The target was PCu(A)C, a copper chaperone from an Acetobacteraceae bacterium. The site lay across several of its β-strands and the adjoining loops, where exposed backbone and hydrophobic side chains sat among arginines.

Target sequence: MRRFACLAATLLAASPALAQTNGLEVAHAWSRPAAAGRVGVVYLTVTDSGTPDRLTGASSPVAEKAELHQSATVNGVATMRPVDGVPVAPGAPAVLGPGGYHLMLRGLKRPLAAGQSFPLTLNFAKAGTLTTTVTVAPFSAAAAGDMNGMGAMHHR

Starting binder, a 93-residue minibinder: QGPEAKLTVLSLKKNKLSVRIEAGDYKVDVTVDVPKEPDGSLTEFDDEENGVTAYSRRKSDGDVAAEFFFSPKDDPDKKNAANFLITVKEDKQ

The two are predicted to dock like this:
């Protein structure tokens, strides 16, 4: 008779912390719904309990490129421009939120639908890489992580 | 690495928000409907020709919060893609 032989030589490493590297920890990674071929956005917070570092870039299999940007409003004109990094240190988290720093996903390879999740790899100048999960939040939710309610989306 | 992009509010009146989006050599003007009431409802807009998606809602103070996503067609490497979150005070009639 046929047998199912499953070789159990696969090593499973338990992570004692979230996607933590050198005291860096990612929290509240979220995105918005977006169509394939369009632009997406990622917001998140990186906390640091170790040595100071810099978030320098990111990548995800869902997009052709991910880039760090900073938004500002000057004289009634909203701008966004690329930046080469966001500093992070103990007591000084890197906050990527609406109206400030964010990751822009260029060239989405598939649509992002509310309730879906996708992987994101963050690059740090000293710590190297750290992978986290991004959750796509609906536009109808005050969903800068749900815990901020409406306030996190309001910038002048 | 994309260029700097900007969004200019042209007007907000009669529950219509008009903006200009500029990135690289792209410049588009769009007018979107916004919710009349600050009841949490969301108005969605999609201009597929210009590659603009927008979402807006009325805040309790009467201002409009709007999010714009710009993905122009025929954009090599998608380098002119942009997004904006704005809060806009309504113009007097």
């Amino acid at each position: 008779m046929r047998r199912f032989a499953c070789l159990a030589a696969t090593l499973l490493a338990a992570s004692p912390a979230l996607a933590q590297t050198n005291g860096l920890e990612v929290a509240h990674a979220w995105s918005r719904p977006a169509a394939a071929g369009r632009v997406g956005v990622v917001y998140l917070t990186v906390t640091d309990s170790g040595t100071p570092d810099r978030l320098t870039g990111a990548s995800s299999p869902v997009a052709e490129k991910a880039e760090l940007h900073q938004s500002a409003t000057v004289n009634g004109v909203a701008t966004m421009r690329p930046v080469d990094g966001v500093p992070v240190a103990p007591g000084a988290p890197a906050v990527l939120g609406p109206g400030g720093y964010h990751l822009m996903l260029r060239g989405l390879k598939r649509p992002l639908a509310a309730g879906q999740s996708f992987p994101l790899t963050l690059n740090f100048a000293k710590a190297g890489t750290l992978t986290t999960t991004v959750t796509v939040a609906p536009f109808s939710a005050a969903a800068a992580g749900d815990m901020n309610g409406m306030g996190a989306m309001h910038h002048r | 690495q994309g260029p700097e992009a900007k969004l200019t509010v042209l007007s907000l009146k009669k529950n219509k928000l008009s903006v200009r989006i500029e990135a690289g050599d792209y410049k588009v003007d769009v007018t979107v409907d916004v919710p009349k009431e600050p009841d949490g409802s969301l108005t969605e807009f999609d201009d597929e020709e210009n590659g603009v998606t927008a979402y807006s809602r009325r805040k309790s103070d009467g201002d409009v919060a709007a999010e714009f996503f710009f993905s122009p067609k025929d954009d090599p490497d998608k380098k002119n893609a942009a997004n904006f979150l704005i809060t806009v005070k309504e113009d007097k009639q």

All structures and rankings here came from prediction, and none was measured. In the starting model, binder A5 and L7 formed backbone hydrogen bonds with target M80 and A78. Binder F69 and F84 supplied hydrophobic contacts, while binder D46 and E67 made salt bridges to target R38 and R32. Each mutant was built from and compared with the parent sequence, the best design up to that point.

The first mutant carried L7I, in the binder's first strand, where leucine was hydrogen-bonded through its backbone to target A78. It ranked about level with the parent sequence and was not kept. Isoleucine preserved the bond and added packing against A78, but a backbone pairing probably depends little on which of these similar side chains it carries.

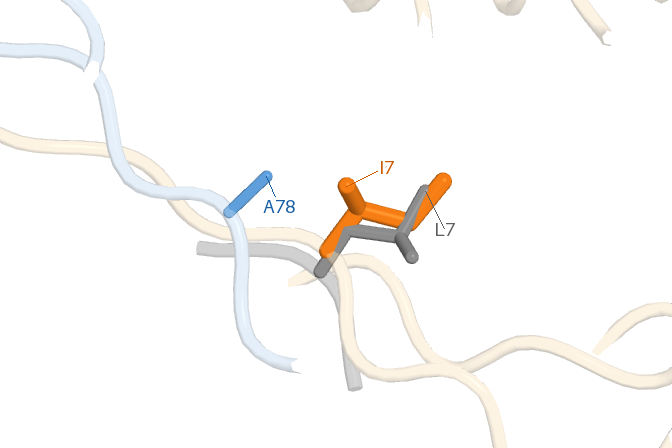
L7I beside target A78, with the old side chain in gray, the new one in orange and target residues in blue. Each close-up shows one of several predicted models, with close polar atoms joined by dashes; the text goes by what most predictions agree on, which may be fewer bonds.

S41E and F84L came together. Binder S41, in a loop, had no steady target contact, while F84, in the seventh strand, lay against target A78, T79 and M80. The pair ranked higher and became the parent sequence. The pose shifted, with E41 reaching target A141 and L84 keeping all three of phenylalanine's partners. The smaller leucine may have let the binder settle more comfortably, though this mutant could not separate the two substitutions.

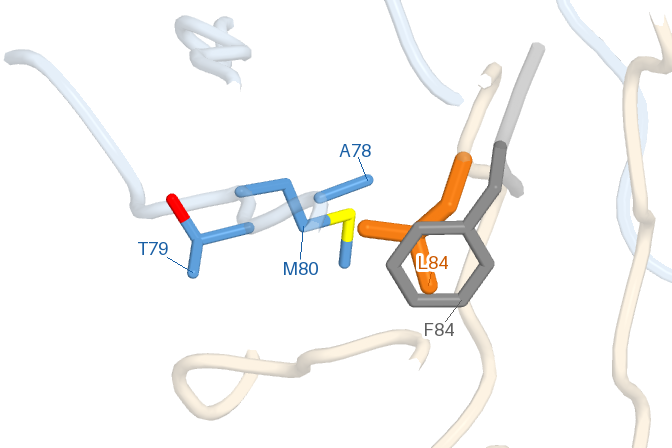
F84L with target A78, T79 and M80.

L42E changed a binder loop leucine that now rested on target M147 and M150. This mutant ranked higher, so the glutamate was carried forward. It exchanged the methionine contacts for a salt bridge to target R32. Pairing with that arginine was probably worth more than hydrophobic contact with the target's possibly mobile C-terminal stretch.

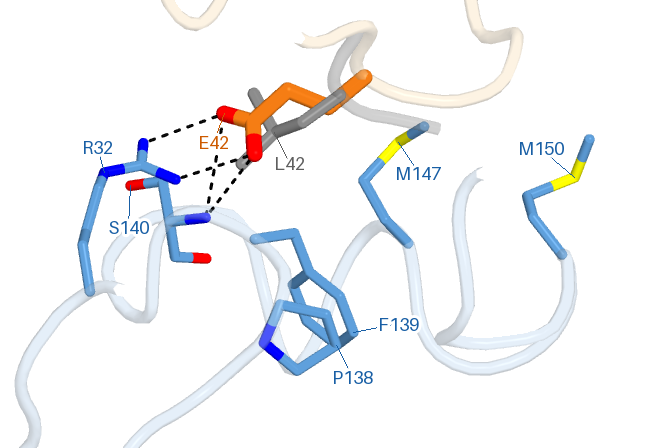
L42E with target R32, F139, M147 and M150.

The next mutant combined T43H and N83Y. Binder T43, in the fourth strand, only grazed target H154, and N83, in the seventh, hydrogen-bonded to target Y43 and packed against H102. The ranking was essentially unchanged, and neither substitution was retained. Binder H43 found no steady partner. Y83 kept the hydrogen bond and lay against target V41, Y43 and H102, but binder E67 lost its contacts with Y43 and its packing on R32. Gains and losses may have cancelled.

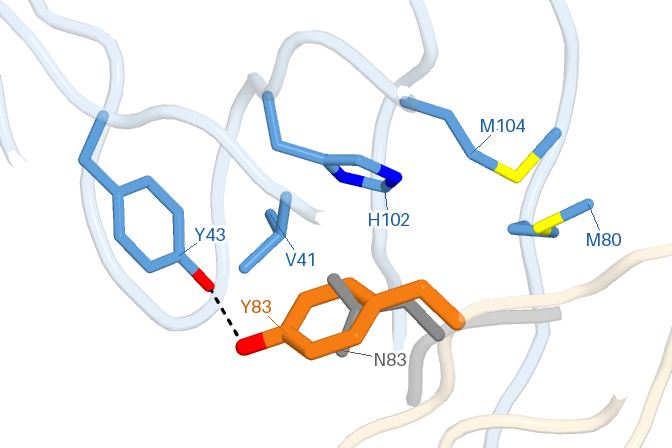
N83Y with target V41, Y43, M80, H102 and M104.

L85H replaced a leucine in the binder's seventh strand that touched target P98 and G99. It ranked about the same, leaving the parent sequence in place. Histidine kept both contacts, and a backbone hydrogen bond to target T73 appeared. The position seemed to accept a polar ring as readily as an aliphatic chain.

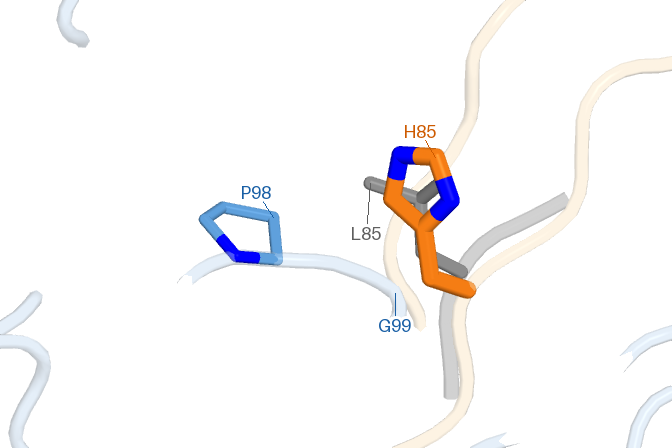
L85H with target P98 and G99.

F70Y added a hydroxyl to a residue in the binder's sixth strand that only brushed target V39. The mutant ranked higher and took over as the parent sequence. Tyrosine was just as marginal a contact, so its own interactions did not explain the result. Elsewhere, binder P3 came to lie against target H69, M104 and R106, while binder K79 lost a backbone hydrogen bond to R106 and binder A82 left M80. The effect may have been indirect, through the seating of the binder's N-terminus.

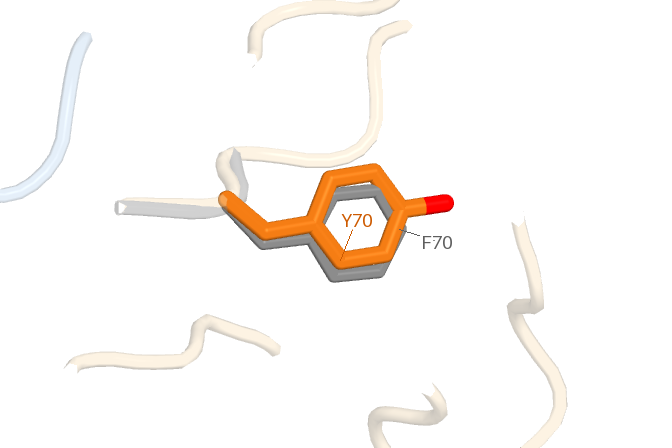
F70Y, with no target residue near enough to be drawn.

F69E put an acid at the neighbouring binder position, where phenylalanine covered target R32, V39 and V41. It ranked lower and was dropped. Glutamate made only glancing contact with target P33, V39 and V41 and no salt bridge to R32, and binder P3 lost its hold on target H69 and M104. The two valines probably needed a nonpolar cover, despite the arginine nearby.

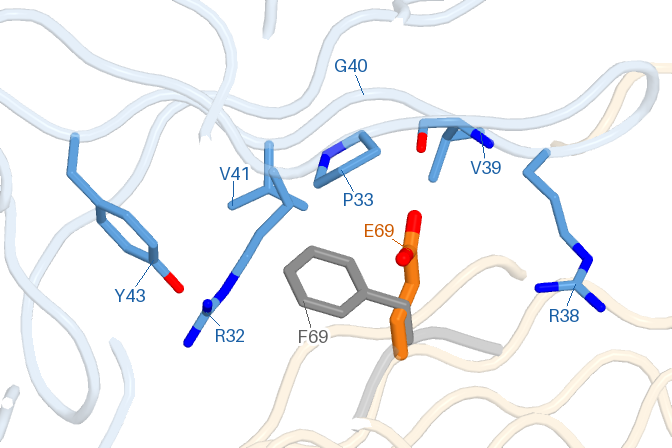
F69E with target R32, P33, V39 and V41.

E41S restored the original serine in the binder loop, where glutamate by now barely reached target R156. The ranking held steady, and E41 stayed in the parent sequence. Serine had no stable contact. Glutamate thus appeared dispensable at this stage, which pointed to F84L as the likelier source of the earlier gain.

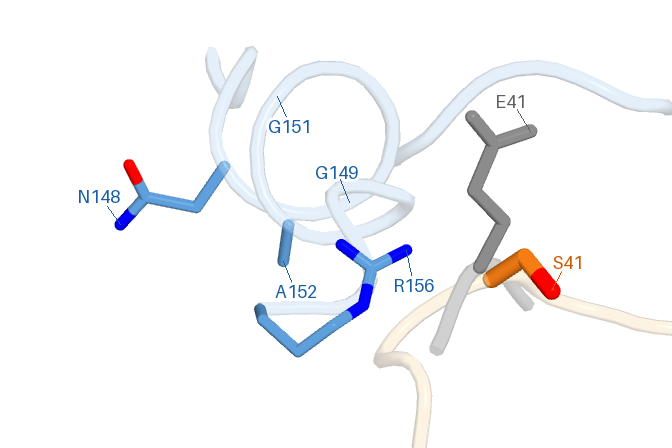
E41S with target N148, G149, G151, A152 and R156.

S71E altered a serine in the binder's sixth strand that packed against target R38 and hydrogen-bonded to the backbone of V39. The mutant ranked below the parent sequence. Glutamate kept those interactions and added a salt bridge to R38, yet binder P3 came away from target H69 and M104. The longer side chain may have nudged the binder out of position, and R38 already had an acidic partner in binder D46.

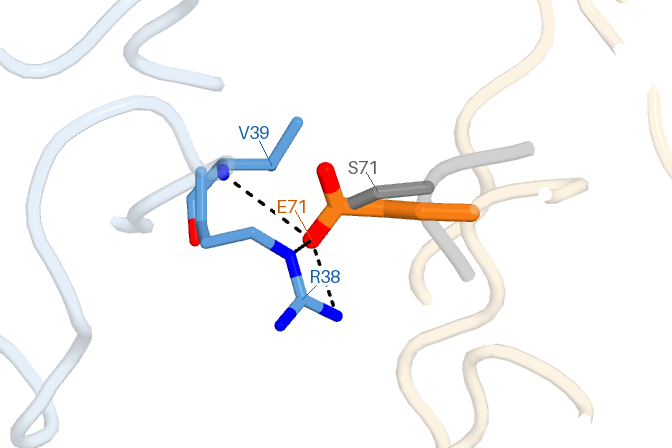
S71E with target R38 and V39.

S71W, at that same serine beside target R38 and V39, was paired with K79Y, at a binder loop lysine in faint contact with target R106. Together they ranked far lower. Tryptophan lay against R38 and V39 without the hydrogen bond, and Y79 had no steady contact. The pose shifted, and binder P3 again left target H69 and M104. Crowding at position 71 would fit the glutamate result, although K79Y could have contributed.

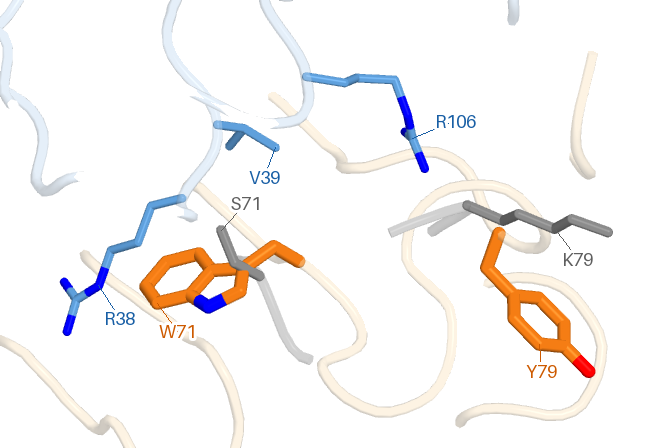
S71W and K79Y with target R38, V39 and R106.

L7V and L84R changed two binder leucines, the first backbone-paired with target A78 and the second packed against A78, T79 and M80. This mutant fell far below the parent sequence in rank. Valine kept the pairing. Arginine hydrogen-bonded to target S71 and the backbone of A72, A78 and T79, but gave up M80, and binder P3 lost target H69 and M104. A charge in a hydrophobic contact was the more plausible cause, though neither substitution was tested alone.

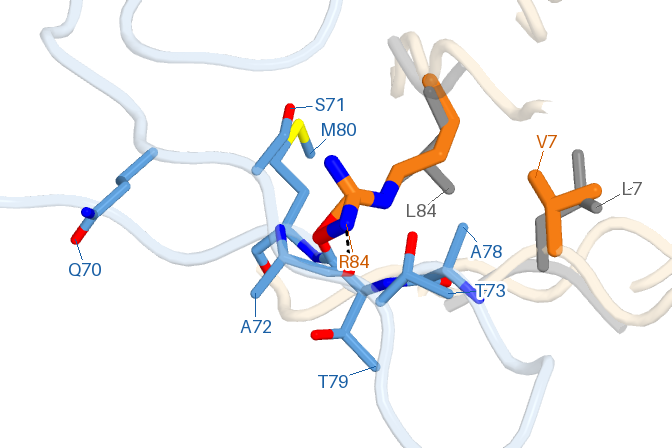
L7V and L84R with target S71, A72, A78, T79 and M80.

E41D shortened the binder loop glutamate that skimmed target R156. It ranked on a par with the parent sequence and was set aside. Aspartate made no steady contact, agreeing with the serine result that this position contributed little.

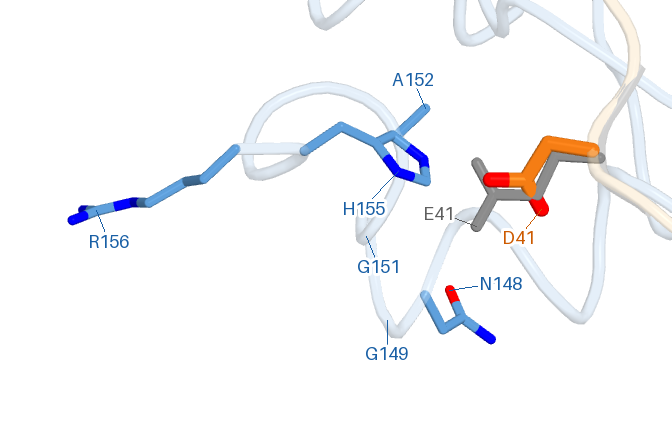
E41D with target N148, A152, H155 and R156.

G51F was combined with K79R. Binder G51, in the fifth strand, scarcely touched target R38, and binder K79 scarcely touched R106. No real change in rank followed, and neither was adopted. Phenylalanine packed against R38, and a backbone hydrogen bond linked binder R79 to target R106. These probably peripheral contacts were tolerated without evident benefit.

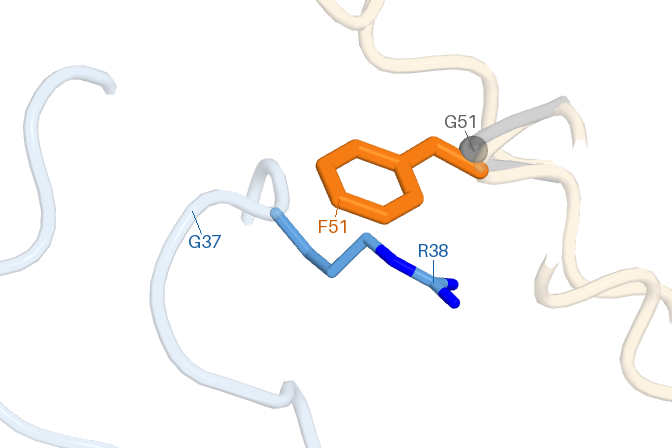
G51F with target G37 and R38.

Y55D replaced a tyrosine in the binder's fifth strand that lay against target R32 and P33 and hydrogen-bonded to the P33 backbone. The mutant ranked far lower. Aspartate touched only target F139, and binder P3 lost its contacts with target H69 and M104. The short acid apparently could supply neither the ring's packing surface nor the reach of its hydroxyl, and it formed no salt bridge with R32.

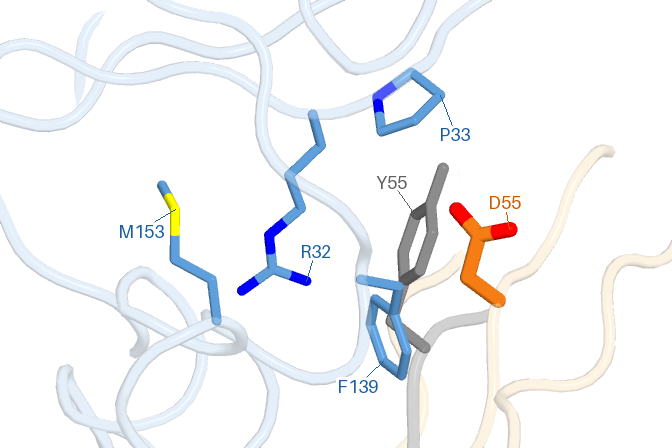
Y55D with target R32, P33, F139 and M153.

N83F removed the binder asparagine that now hydrogen-bonded to both target Y43 and H102. It ranked far beneath the parent sequence. Phenylalanine packed against target V41, Y43 and H102 but made neither bond, and binder P3 lost target H69 and M104. Tyrosine, which kept a bond to Y43, had been tolerated, suggesting that the polar group mattered more than size. That comparison was imperfect, since N83Y had come with T43H and in an earlier parent sequence.

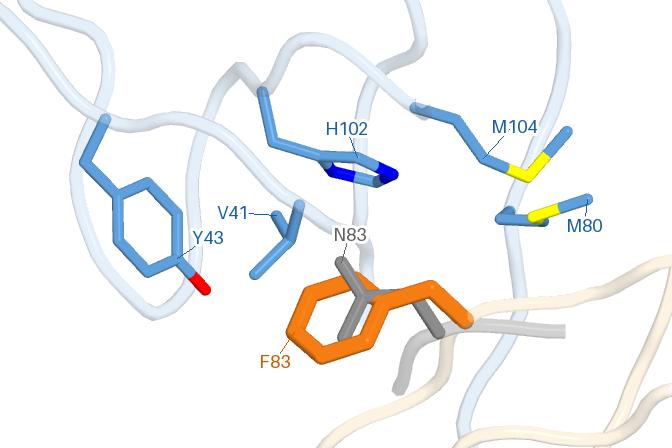
N83F with target V41, Y43, M80, H102 and M104.

D47K reversed a charge in the binder's fourth strand, where aspartate had only slight contact with target R38. The result ranked lower and was not kept. Lysine had no steady partner, and binder P3 once more lost target H69 and M104. Direct contacts explained little, but added positive charge may have been unwelcome near the target's arginines.

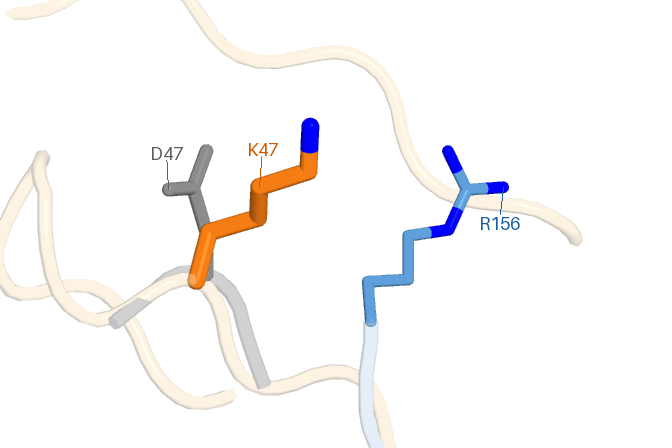
D47K with target R156.

The best design overall was the parent sequence established by F70Y, carrying S41E, L42E, F70Y and F84L. It ranked far higher than the starting binder, and its interface was predicted with confidence.

Final sequence: QGPEAKLTVLSLKKNKLSVRIEAGDYKVDVTVDVPKEPDGEETEFDDEENGVTAYSRRKSDGDVAAEFFYSPKDDPDKKNAANLLITVKEDKQ

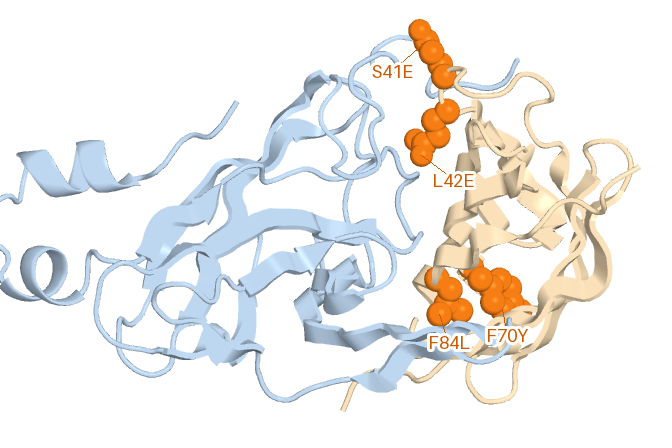
The final complex, with the target in pale blue, the binder in pale orange and the side chains that differ from the start as orange spheres.

The predictions favored a binder that paired its backbone, at A5 and L7, with target M80 and A78, and laid a hydrophobic side chain at position 84 over target A78, T79 and M80. Around target R32, they favored acids at binder 42 and 67, along with phenylalanine at 69 to cover target V39 and V41 and tyrosine at 55 to meet target P33. Target Y43 and H102 suited a hydrogen-bonding residue such as asparagine at binder 83. Beside target R38, which binder D46 and T53 engaged throughout the best designs, a small serine at 71 did better than the larger residues tried.

Tyrosine was preferred at binder 70, perhaps indirectly. The contacts of binder P3 with target H69 and M104 vanished in every lower-ranking mutant, making them a useful sign of the favored pose, though not a proven cause. Binder positions 41 and 85 tolerated the changes tried. The predictions argued against acids in place of the rings at 55 and 69, bulk at 71, a purely nonpolar ring at 83, lysine at 47 and probably arginine at 84, even where such changes brought new contacts.